Engineer: The target is a MipA/OmpV family protein from Enterobacterales: MITRILSASLLLIAVTTQAKDLALGLDNEWQISPYRATRVDYFPFPLLTWTGDTFYIDGDEAGILAWKDEYNELKIKGLWFDRSYDRGDGNGWAMQQLNNRRTTMMAGVSYQRITPLGALFGQVAADTLGVSNGIMATLSWQALLPIEQLAVIPAFGLDWESARQNRYYYGVSDAESERSSLPAYNPTASLTPWIQMAFDYTFSPRWDGYASARVNFLDQTVTSSPMVDKSQSYVVDVGVNYHF

The starting design is a 94-residue minibinder: MKNFEDMSLEELKEYFFKYIKSSDIDFDFDDDELEELFYLLLRIKRNIKIGSGRGGNIDLKAPIMILEKKLKEKGIDVTAEEFIEIFEEFLESL

A model of the two together, with the target as the first chain:
Amino acid sequence: MITRILSASLLLIAVTTQAKDLALGLDNEWQISPYRATRVDYFPFPLLTWTGDTFYIDGDEAGILAWKDEYNELKIKGLWFDRSYDRGDGNGWAMQQLNNRRTTMMAGVSYQRITPLGALFGQVAADTLGVSNGIMATLSWQALLPIEQLAVIPAFGLDWESARQNRYYYGVSDAESERSSLPAYNPTASLTPWIQMAFDYTFSPRWDGYASARVNFLDQTVTSSPMVDKSQSYVVDVGVNYHF
Amino acid sequence: MKNFEDMSLEELKEYFFKYIKSSDIDFDFDDDELEELFYLLLRIKRNIKIGSGRGGNIDLKAPIMILEKKLKEKGIDVTAEEFIEIFEEFLESL
């Protein structure tokens, strides 16, 4: 927590002297998670976007541009994985007996290819903090349809998560089962299709605003968890960026 | 360097039109085409994050494919990268 605030402050000071490929933003994110918990979670995030020749910072990720040209981008990255469950938010006594599920930091590699039909994206990442010891992979496609000041940005993709990832976030251990009376549960790997629609609007030479909504269609191994009461999860973002 | 934060989007667009029309290269764009180019170039320049922060980011240089197509349609012997440099020179001239 303090690391994000301190890092943003230090980078702002350093980058204001070299304001080329820099943006500062505020993202407001609302989530409806799969958990039997508080219905809507809200997360305000200050974002820093900066791209150098070799290194980059892009909101919740940072890393190395191993290959970048007009159509190809290969990144080696660290990224923040912001999935959590707070037992204090659990719906009903049984859910409040379960352990918290924590966010983590993942490391991975991604590749993006820009084509006339849109951008293809692939990513593989693994937990680095010993929280889940899980692995995730993503394959997605996204298009940009510019209409003057407005851009319409549809996307869809598939997220794969290893059994270890799902066991940490959606499994119920024997100890948790005894404590809560929920059945013990040991999920397998999952495959989660999703769709997203985003809009970006240029207000001025330096300001843009955006909104997006994403729907995830949860895998049966996730929906079968005693911790889960939904077959879909949702993310809505609304934000602004200032470009130096 | 000029600071253009006080400049409206319409003012910047008008300066861009003048800059392009006064150049040694005859681009033969009408005003509607120049307006489309202006917004494309702004998006290419701004490298913004769109969507949720968890699914990865989209490089908004996908409009570069649209710019390349427009330049080819006009028979202009300037690459999209070279045209982006012209836009950057324009911004620096302010």
């Amino acid at each position: 927590m303090i690391t994000r605030i301190l890092s943003a402050s230090l980078l702002l000071i350093a980058v204001t002297t070299q304001a080329k490929d820099l943006a500062l933003g505020l993202d407001n994110e609302w989530q409806i998670s799969p958990y039997r918990a508080t219905r809507v979670d809200y997360f305000p995030f200050p974002l820093l976007t900066w791209t150098g020749d070799t290194f980059y910072i892009d909101g919740d990720e940072a890393g190395i541009l191993a290959w970048k040209d007009e159509y190809n981008e290969l990144k080696i990255k660290g990224l923040w994985f912001d999935r959590s469950y707070d037992r204090g938010d659990g719906n009903g006594w049984a859910m409040q007996q379960l352990n918290n599920r924590r966010t983590t930091m993942m490391a991975g590699v991604s590749y993006q290819r820009i084509t006339p039909l849109g951008a293809l994206f692939g990513q593989v990442a693994a937990d680095t903090l010993g929280v889940s010891n899980g692995i995730m992979a993503t394959l997605s496609w996204q298009a940009l349809l510019p209409i003057e000041q407005l851009a319409v940005i549809p996307a869809f993709g598939l997220d794969w998560e290893s059994a270890r990832q799902n066991r940490y976030y959606y499994g119920v251990s024997d100890a948790e089962s005894e404590r809560s009376s929920l059945p013990a549960y040991n999920p397998t790997a999952s495959l989660t299709p999703w769709i997203q629609m985003a809009f970006d609007y240029t207000f001025s030479p330096r300001w843009d605003g955006y909104a997006s909504a994403r729907v995830n269609f949860l895998d049966q191994t996730v929906t079968s968890s005693p911790m889960v009461d939904k077959s879909q999860s949702y993310v809505v973002d609304v934000g602004v960026n200032y470009h130096f | 360097m000029k600071n253009f934060e006080d400049m409206s989007l319409e003012e910047l667009k008008e300066y861009f039109f003048k800059y392009i029309k006064s150049s040694d290269i005859d681009f033969d764009f009408d005003d509607d085409e120049l307006e489309e180019l202006f917004y494309l170039l702004l998006r290419i320049k701004r490298n913004i994050k769109i969507g949720s922060g968890r699914g990865g980011n989209i490089d908004l240089k996908a409009p570069i494919m649209i710019l390349e197509k427009k330049l080819k349609e006009k028979g202009i012997d300037v690459t999209a990268e070279e045209f982006i440099e012209i836009f950057e020179e324009f911004l620096e001239s302010l």

How does it sit?

Analyst: Binder helices 1 and 2 lie against target residues around E148, Q149 and P205. A long loop runs across the target's strands, and helix 3 rests on target Y71, I114 and L144. All structures and binding effects here are computed, and only experiments could confirm them.

Engineer: The first mutant combines L9E, I58P and I66E. Binder L9 packs on target Q149, T202, S204 and P205, I58 on Q142 and I153, and I66 on P146. What happens?

Analyst: The predicted effect is negative. E9 keeps only target Q149, with a hydrogen bond, P58 moves to F121, and E66 stays on P146. Replacing hydrophobic side chains with charges probably hurts, though the proline may contribute.

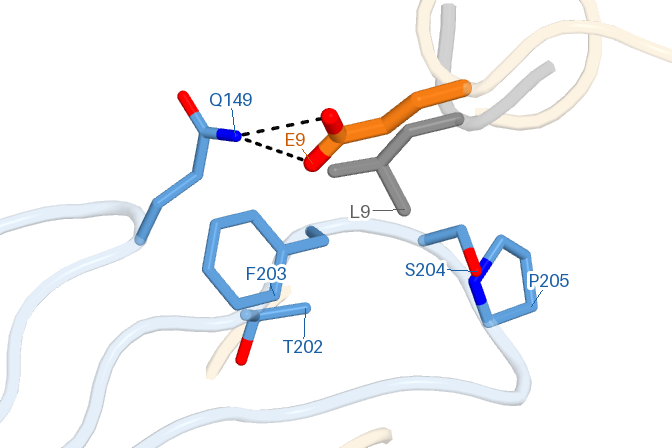
L9E beside target Q149, T202 and P205, with the old side chain gray, the new one orange and target residues blue. In every panel, a dashed line is a polar contact in that particular model; the text follows the consensus of the predictions, so the two can differ.

Engineer: The start remains our template, the best design so far. What about K49R and R54K? In the binder's loop, K49 touches target D58 and D60, and R54 pairs with D82.

Analyst: The predicted effect is neutral. R49 forms salt bridges with target D58 and D60, and K54 keeps D82. Either positive side chain seems to suit these acids.

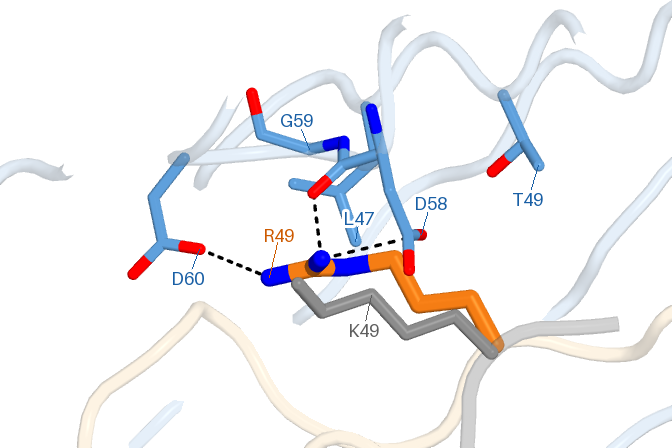
K49R with target L47, D58 and D60.

Engineer: And S8N, R43K and K61T? Binder S8 grazes target P205, R43 hydrogen-bonds to the E148 and Q149 backbone, and K61 sits near the like-charged K68.

Analyst: Little changes in the prediction. N8 stays peripheral, K43 keeps the bond to target E148, and T61 hardly reaches K68 or I114. Any relief from repulsion may be offset by the lost Q149 bond.

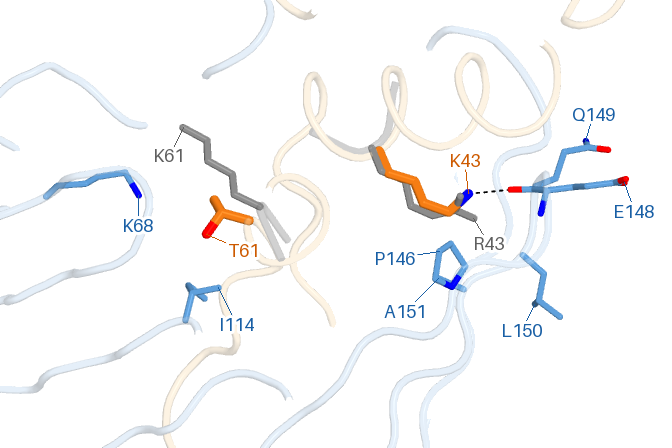
R43K and K61T with target K68, I114, E148 and Q149.

Engineer: Next are L9F and E81A. Binder L9 occupies the patch around target P205, and E81, in helix 4, lies near the acidic target E70.

Analyst: Together they have a negative predicted effect. F9 touches the same target residues, A81 scarcely meets E70, and binder N57 loses its hydrogen bond to target D58. The ring may fit less well, but the contacts offer no clear explanation.

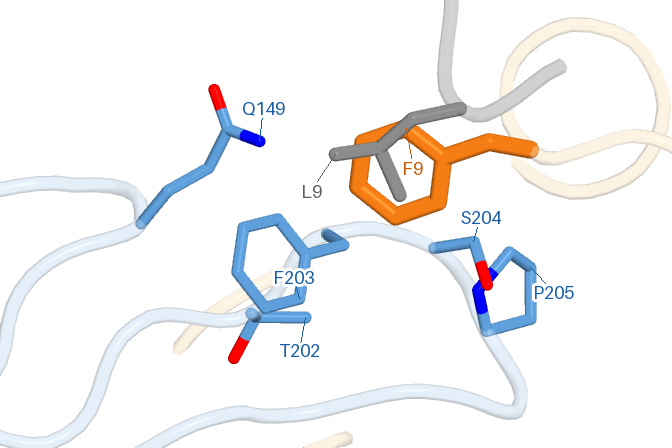
L9F with target Q149, T202, S204 and P205.

Engineer: How about D59M, I64N and E68L? Binder D59 touches target Q112 and I114 near E73, I64 rests on E70, and E68 hydrogen-bonds to Y71 near E70.

Analyst: That comes out neutral in the prediction. M59 packs on target D58, while N64 and L68 make only glancing contact. Reduced repulsion perhaps balances the lost contacts.

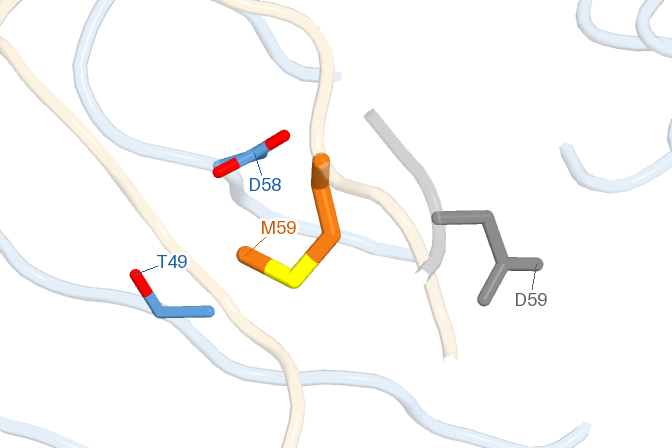
D59M with target T49 and D58, the old binder overlaid on the new pose.

Engineer: Now take L9E, E35D and E81T. Binder L9 lies against target P205 and its neighbors, while E35 and E81 face the acidic target E148 and E70.

Analyst: The effect is predicted to be negative. E9 hydrogen-bonds to target Q149 but gives up the packing, D35 still faces E148, and T81 skims E70. Both L9E mutants fall behind, suggesting a preference for leucine, though neither isolates it.

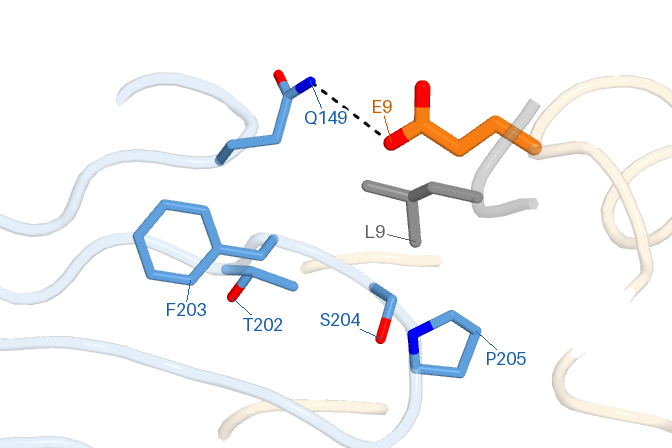
L9E with target Q149, T202, S204 and P205.

Engineer: What do I50T, K61Q and A62L do? Binder I50 packs on target D200. In helix 3, K61 is near target K68 and A62 just reaches I114.

Analyst: Their predicted effect is positive, making this the template. L62 packs on target I114, G118, A119, A143 and L144, Q61 on I114, and T50 on Y210. Leucine plausibly fills a hydrophobic space that alanine leaves empty, although all three mutations share the result.

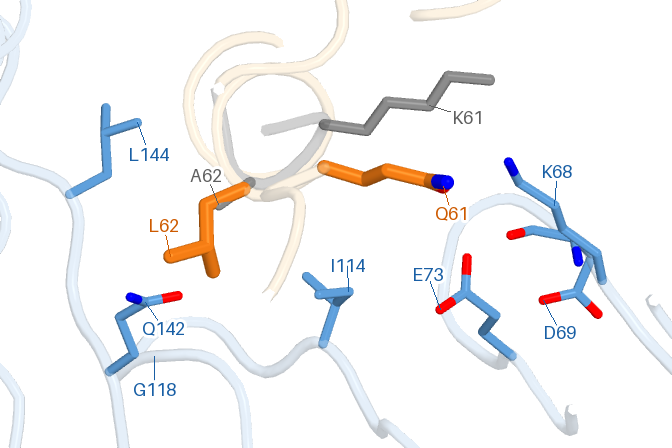
K61Q and A62L with target K68, I114, G118 and L144.

Engineer: From that template, what about E5K and E81Q? Binder E5 forms a salt bridge with target R206, and E81 rests against target E70.

Analyst: This mutant has a positive predicted effect and becomes the template. K5 packs on target P205, R206 and F244 and hydrogen-bonds to the F244 backbone, while binder D6 takes over the salt bridge. Q81 has no lasting contact. The added packing and the removal of an acid near target E70 could both help.

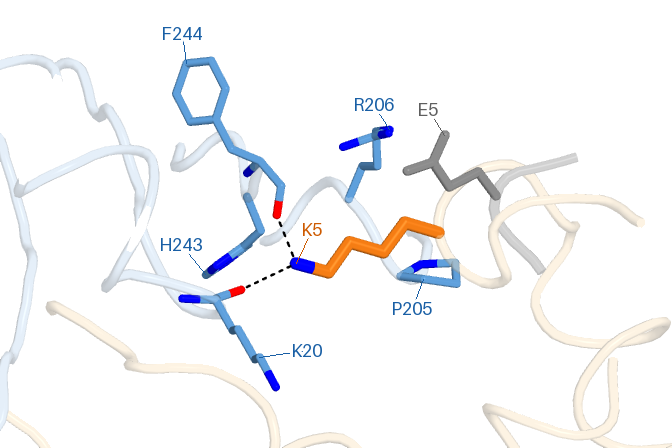
E5K with target P205, R206 and F244.

Engineer: Then come N3H, P63L and M65Y. Binder N3 brushes target R206, P63 packs on L144, and M65 on I114 and P116.

Analyst: In the prediction the effect is positive, so all three carry forward. The pose shifts, and Y65 covers target Y71, I114, T115 and P116. L63 stays on L144, and H3 makes no consistent contact. The broad ring may suit this largely hydrophobic surface, and replacing proline may steady helix 3.

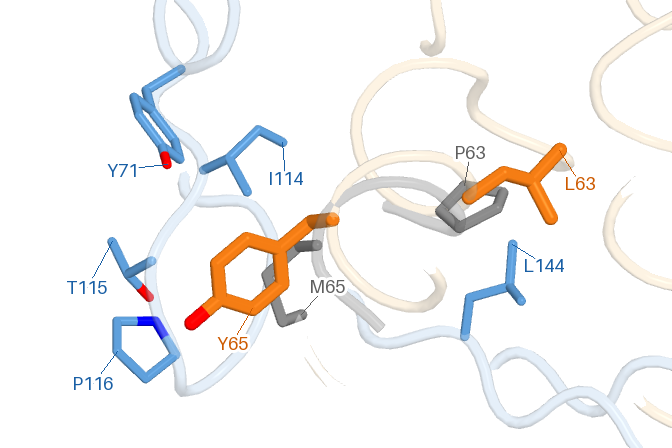
M65Y and P63L with target Y71, I114, P116 and L144.

Engineer: What of G55P, I58L and D59N in the binder's loop? The G55 backbone bonds to target N241, I58 packs on L144, I153 and D200, and D59 hydrogen-bonds to Q112.

Analyst: No clear effect is predicted, so the template stays. P55 rests on target S212, L58 keeps L144 and D200, and N59 keeps Q112. Binder G56 now bonds to target N241, so the loop appears to compensate.

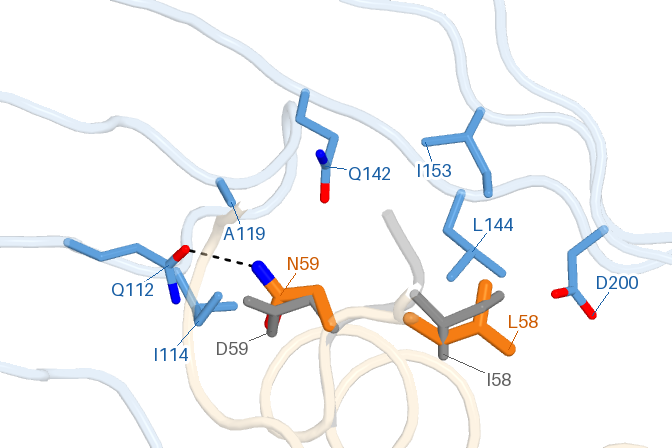
I58L and D59N with target Q112, L144, I153 and D200.

Engineer: And I25F, I44L and Y65Q? Binder I25 and I44 have no stable target contacts, whereas Y65 spans target Y71, I114, T115 and P116.

Analyst: Here the predicted effect is negative. The pose moves, and Q65 retains target I114 and bonds to the T115 backbone, but loses Y71 and P116. Losing the ring is a likely cause, though F25 and L44, still off the interface, could disturb the binder's fold.

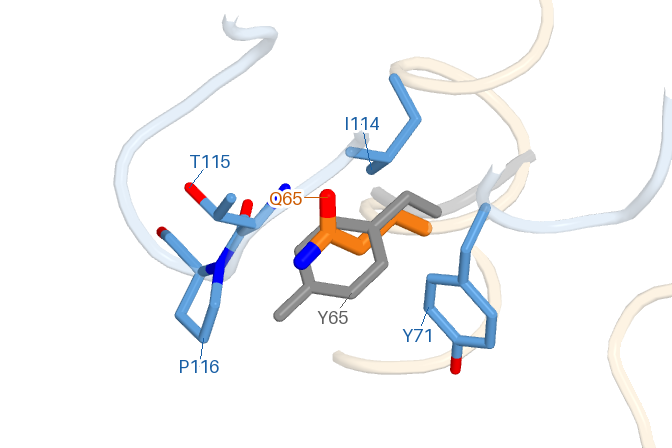
Y65Q with target Y71, I114, T115 and P116.

Engineer: Consider R43M, K49R and I86V. Binder R43 hydrogen-bonds around target E148, Q149 and T202 and pairs with D200. K49 pairs with target D58, and I86 is off the interface.

Analyst: The prediction is essentially unchanged. M43 merely packs on target Q149, R49 keeps D58, and V86 stays away. Arginine's network at 43 therefore looks dispensable, despite its extent.

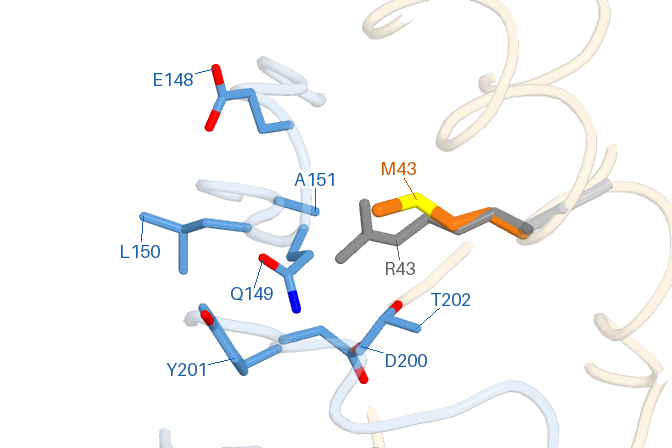
R43M with target E148, Q149, D200 and T202.

Engineer: How do K49R and R54K fare on this template? Binder K49 pairs with target D58, and R54 now forms salt bridges with D27, E29, D60, D82 and D237.

Analyst: Their predicted effect is neutral. R49 keeps target D58, and K54 pairs with E29, D82 and D237. Positive charge in this acidic cluster may matter more than which residue supplies it.

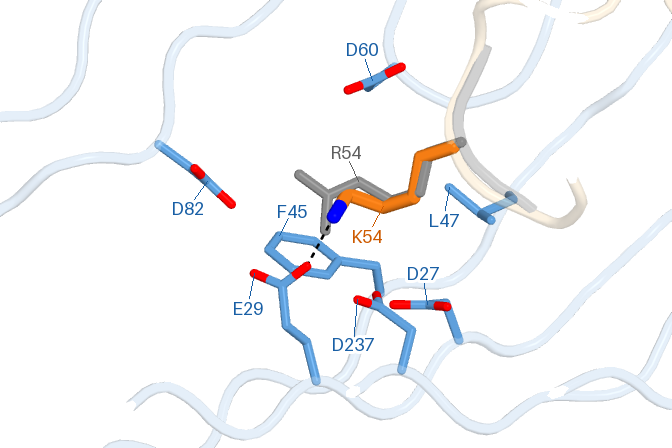
R54K with target D27, E29, D60, D82 and D237.

Engineer: What about R43Y, Q61H and L62F? Binder R43 has its network around target D200, Q61 hydrogen-bonds to D69, N72 and Q112, and L62 packs on I114, G118, A143 and L144.

Analyst: A strongly negative effect is predicted, with a shifted pose. F62 loses target A143 and L144, H61 turns toward K68, D69 and E70, and Y43 bonds to the backbone of Q149, A151 and D200. Since methionine is tolerated at 43, the lost salt bridge seems an insufficient explanation. The rings may be too bulky, especially at 62.

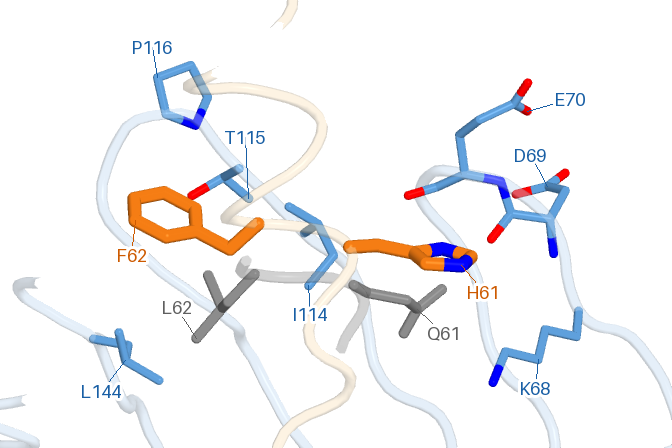
Q61H and L62F with target D69, E70, I114 and L144.

Engineer: And L9S, T50Y and E68K? Binder L9 packs on target Q149 and T202 through P205, T50 hydrogen-bonds to D58 and K75, and E68 to Y71.

Analyst: The predicted effect is negative, and the binder repositions. S9 trades packing for hydrogen bonds to the target F203 backbone, Y50 moves onto I153, A198 and Y210, and K68 pairs with E70. The new contacts apparently fail to replace leucine's packing and threonine's bonds.

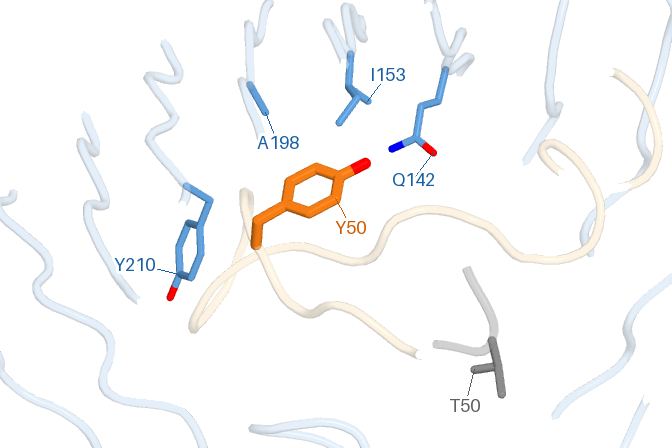
T50Y with target I153, A198 and Y210, the old binder overlaid on the new pose.

Engineer: Which design is best overall?

Analyst: The template carrying N3H, E5K, I50T, K61Q, A62L, P63L, M65Y and E81Q. Its predicted advantage over the start is large, and its interface is modelled with confidence: MKHFKDMSLEELKEYFFKYIKSSDIDFDFDDDELEELFYLLLRIKRNIKTGSGRGGNIDLQLLIYILEKKLKEKGIDVTAQEFIEIFEEFLESL

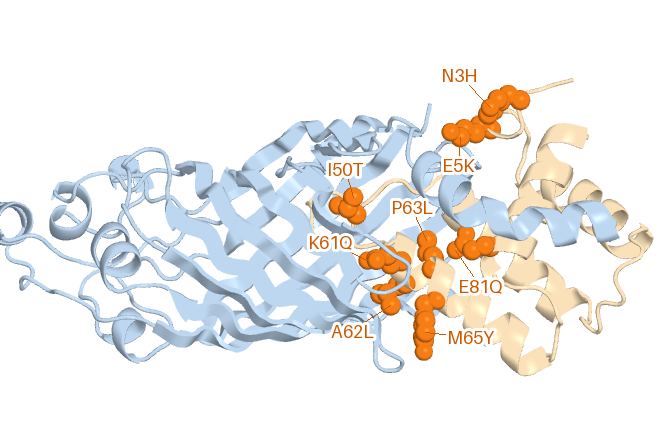
The final complex, target pale blue and binder pale orange, with side chains that differ from the start as orange spheres.

Engineer: What does this target want from a binder?

Analyst: The predictions favor hydrophobic anchors on either side of a largely polar loop, though mutations always come in groups, so individual roles are inferred. One anchor is binder L9 by target P205, supported by K5. The other is binder L62, L63 and Y65 over target L144, I114 and Y71, with Q61 adding hydrogen bonds.

In the binder's loop, they favor threonine at 50 and accept lysine or arginine at 49 and 54, facing the target's acids. Position 43 tolerates lysine or methionine. They point away from replacing L9, losing the ring at 65, placing an acid at 66, and putting rings at 43, 61 and 62 together.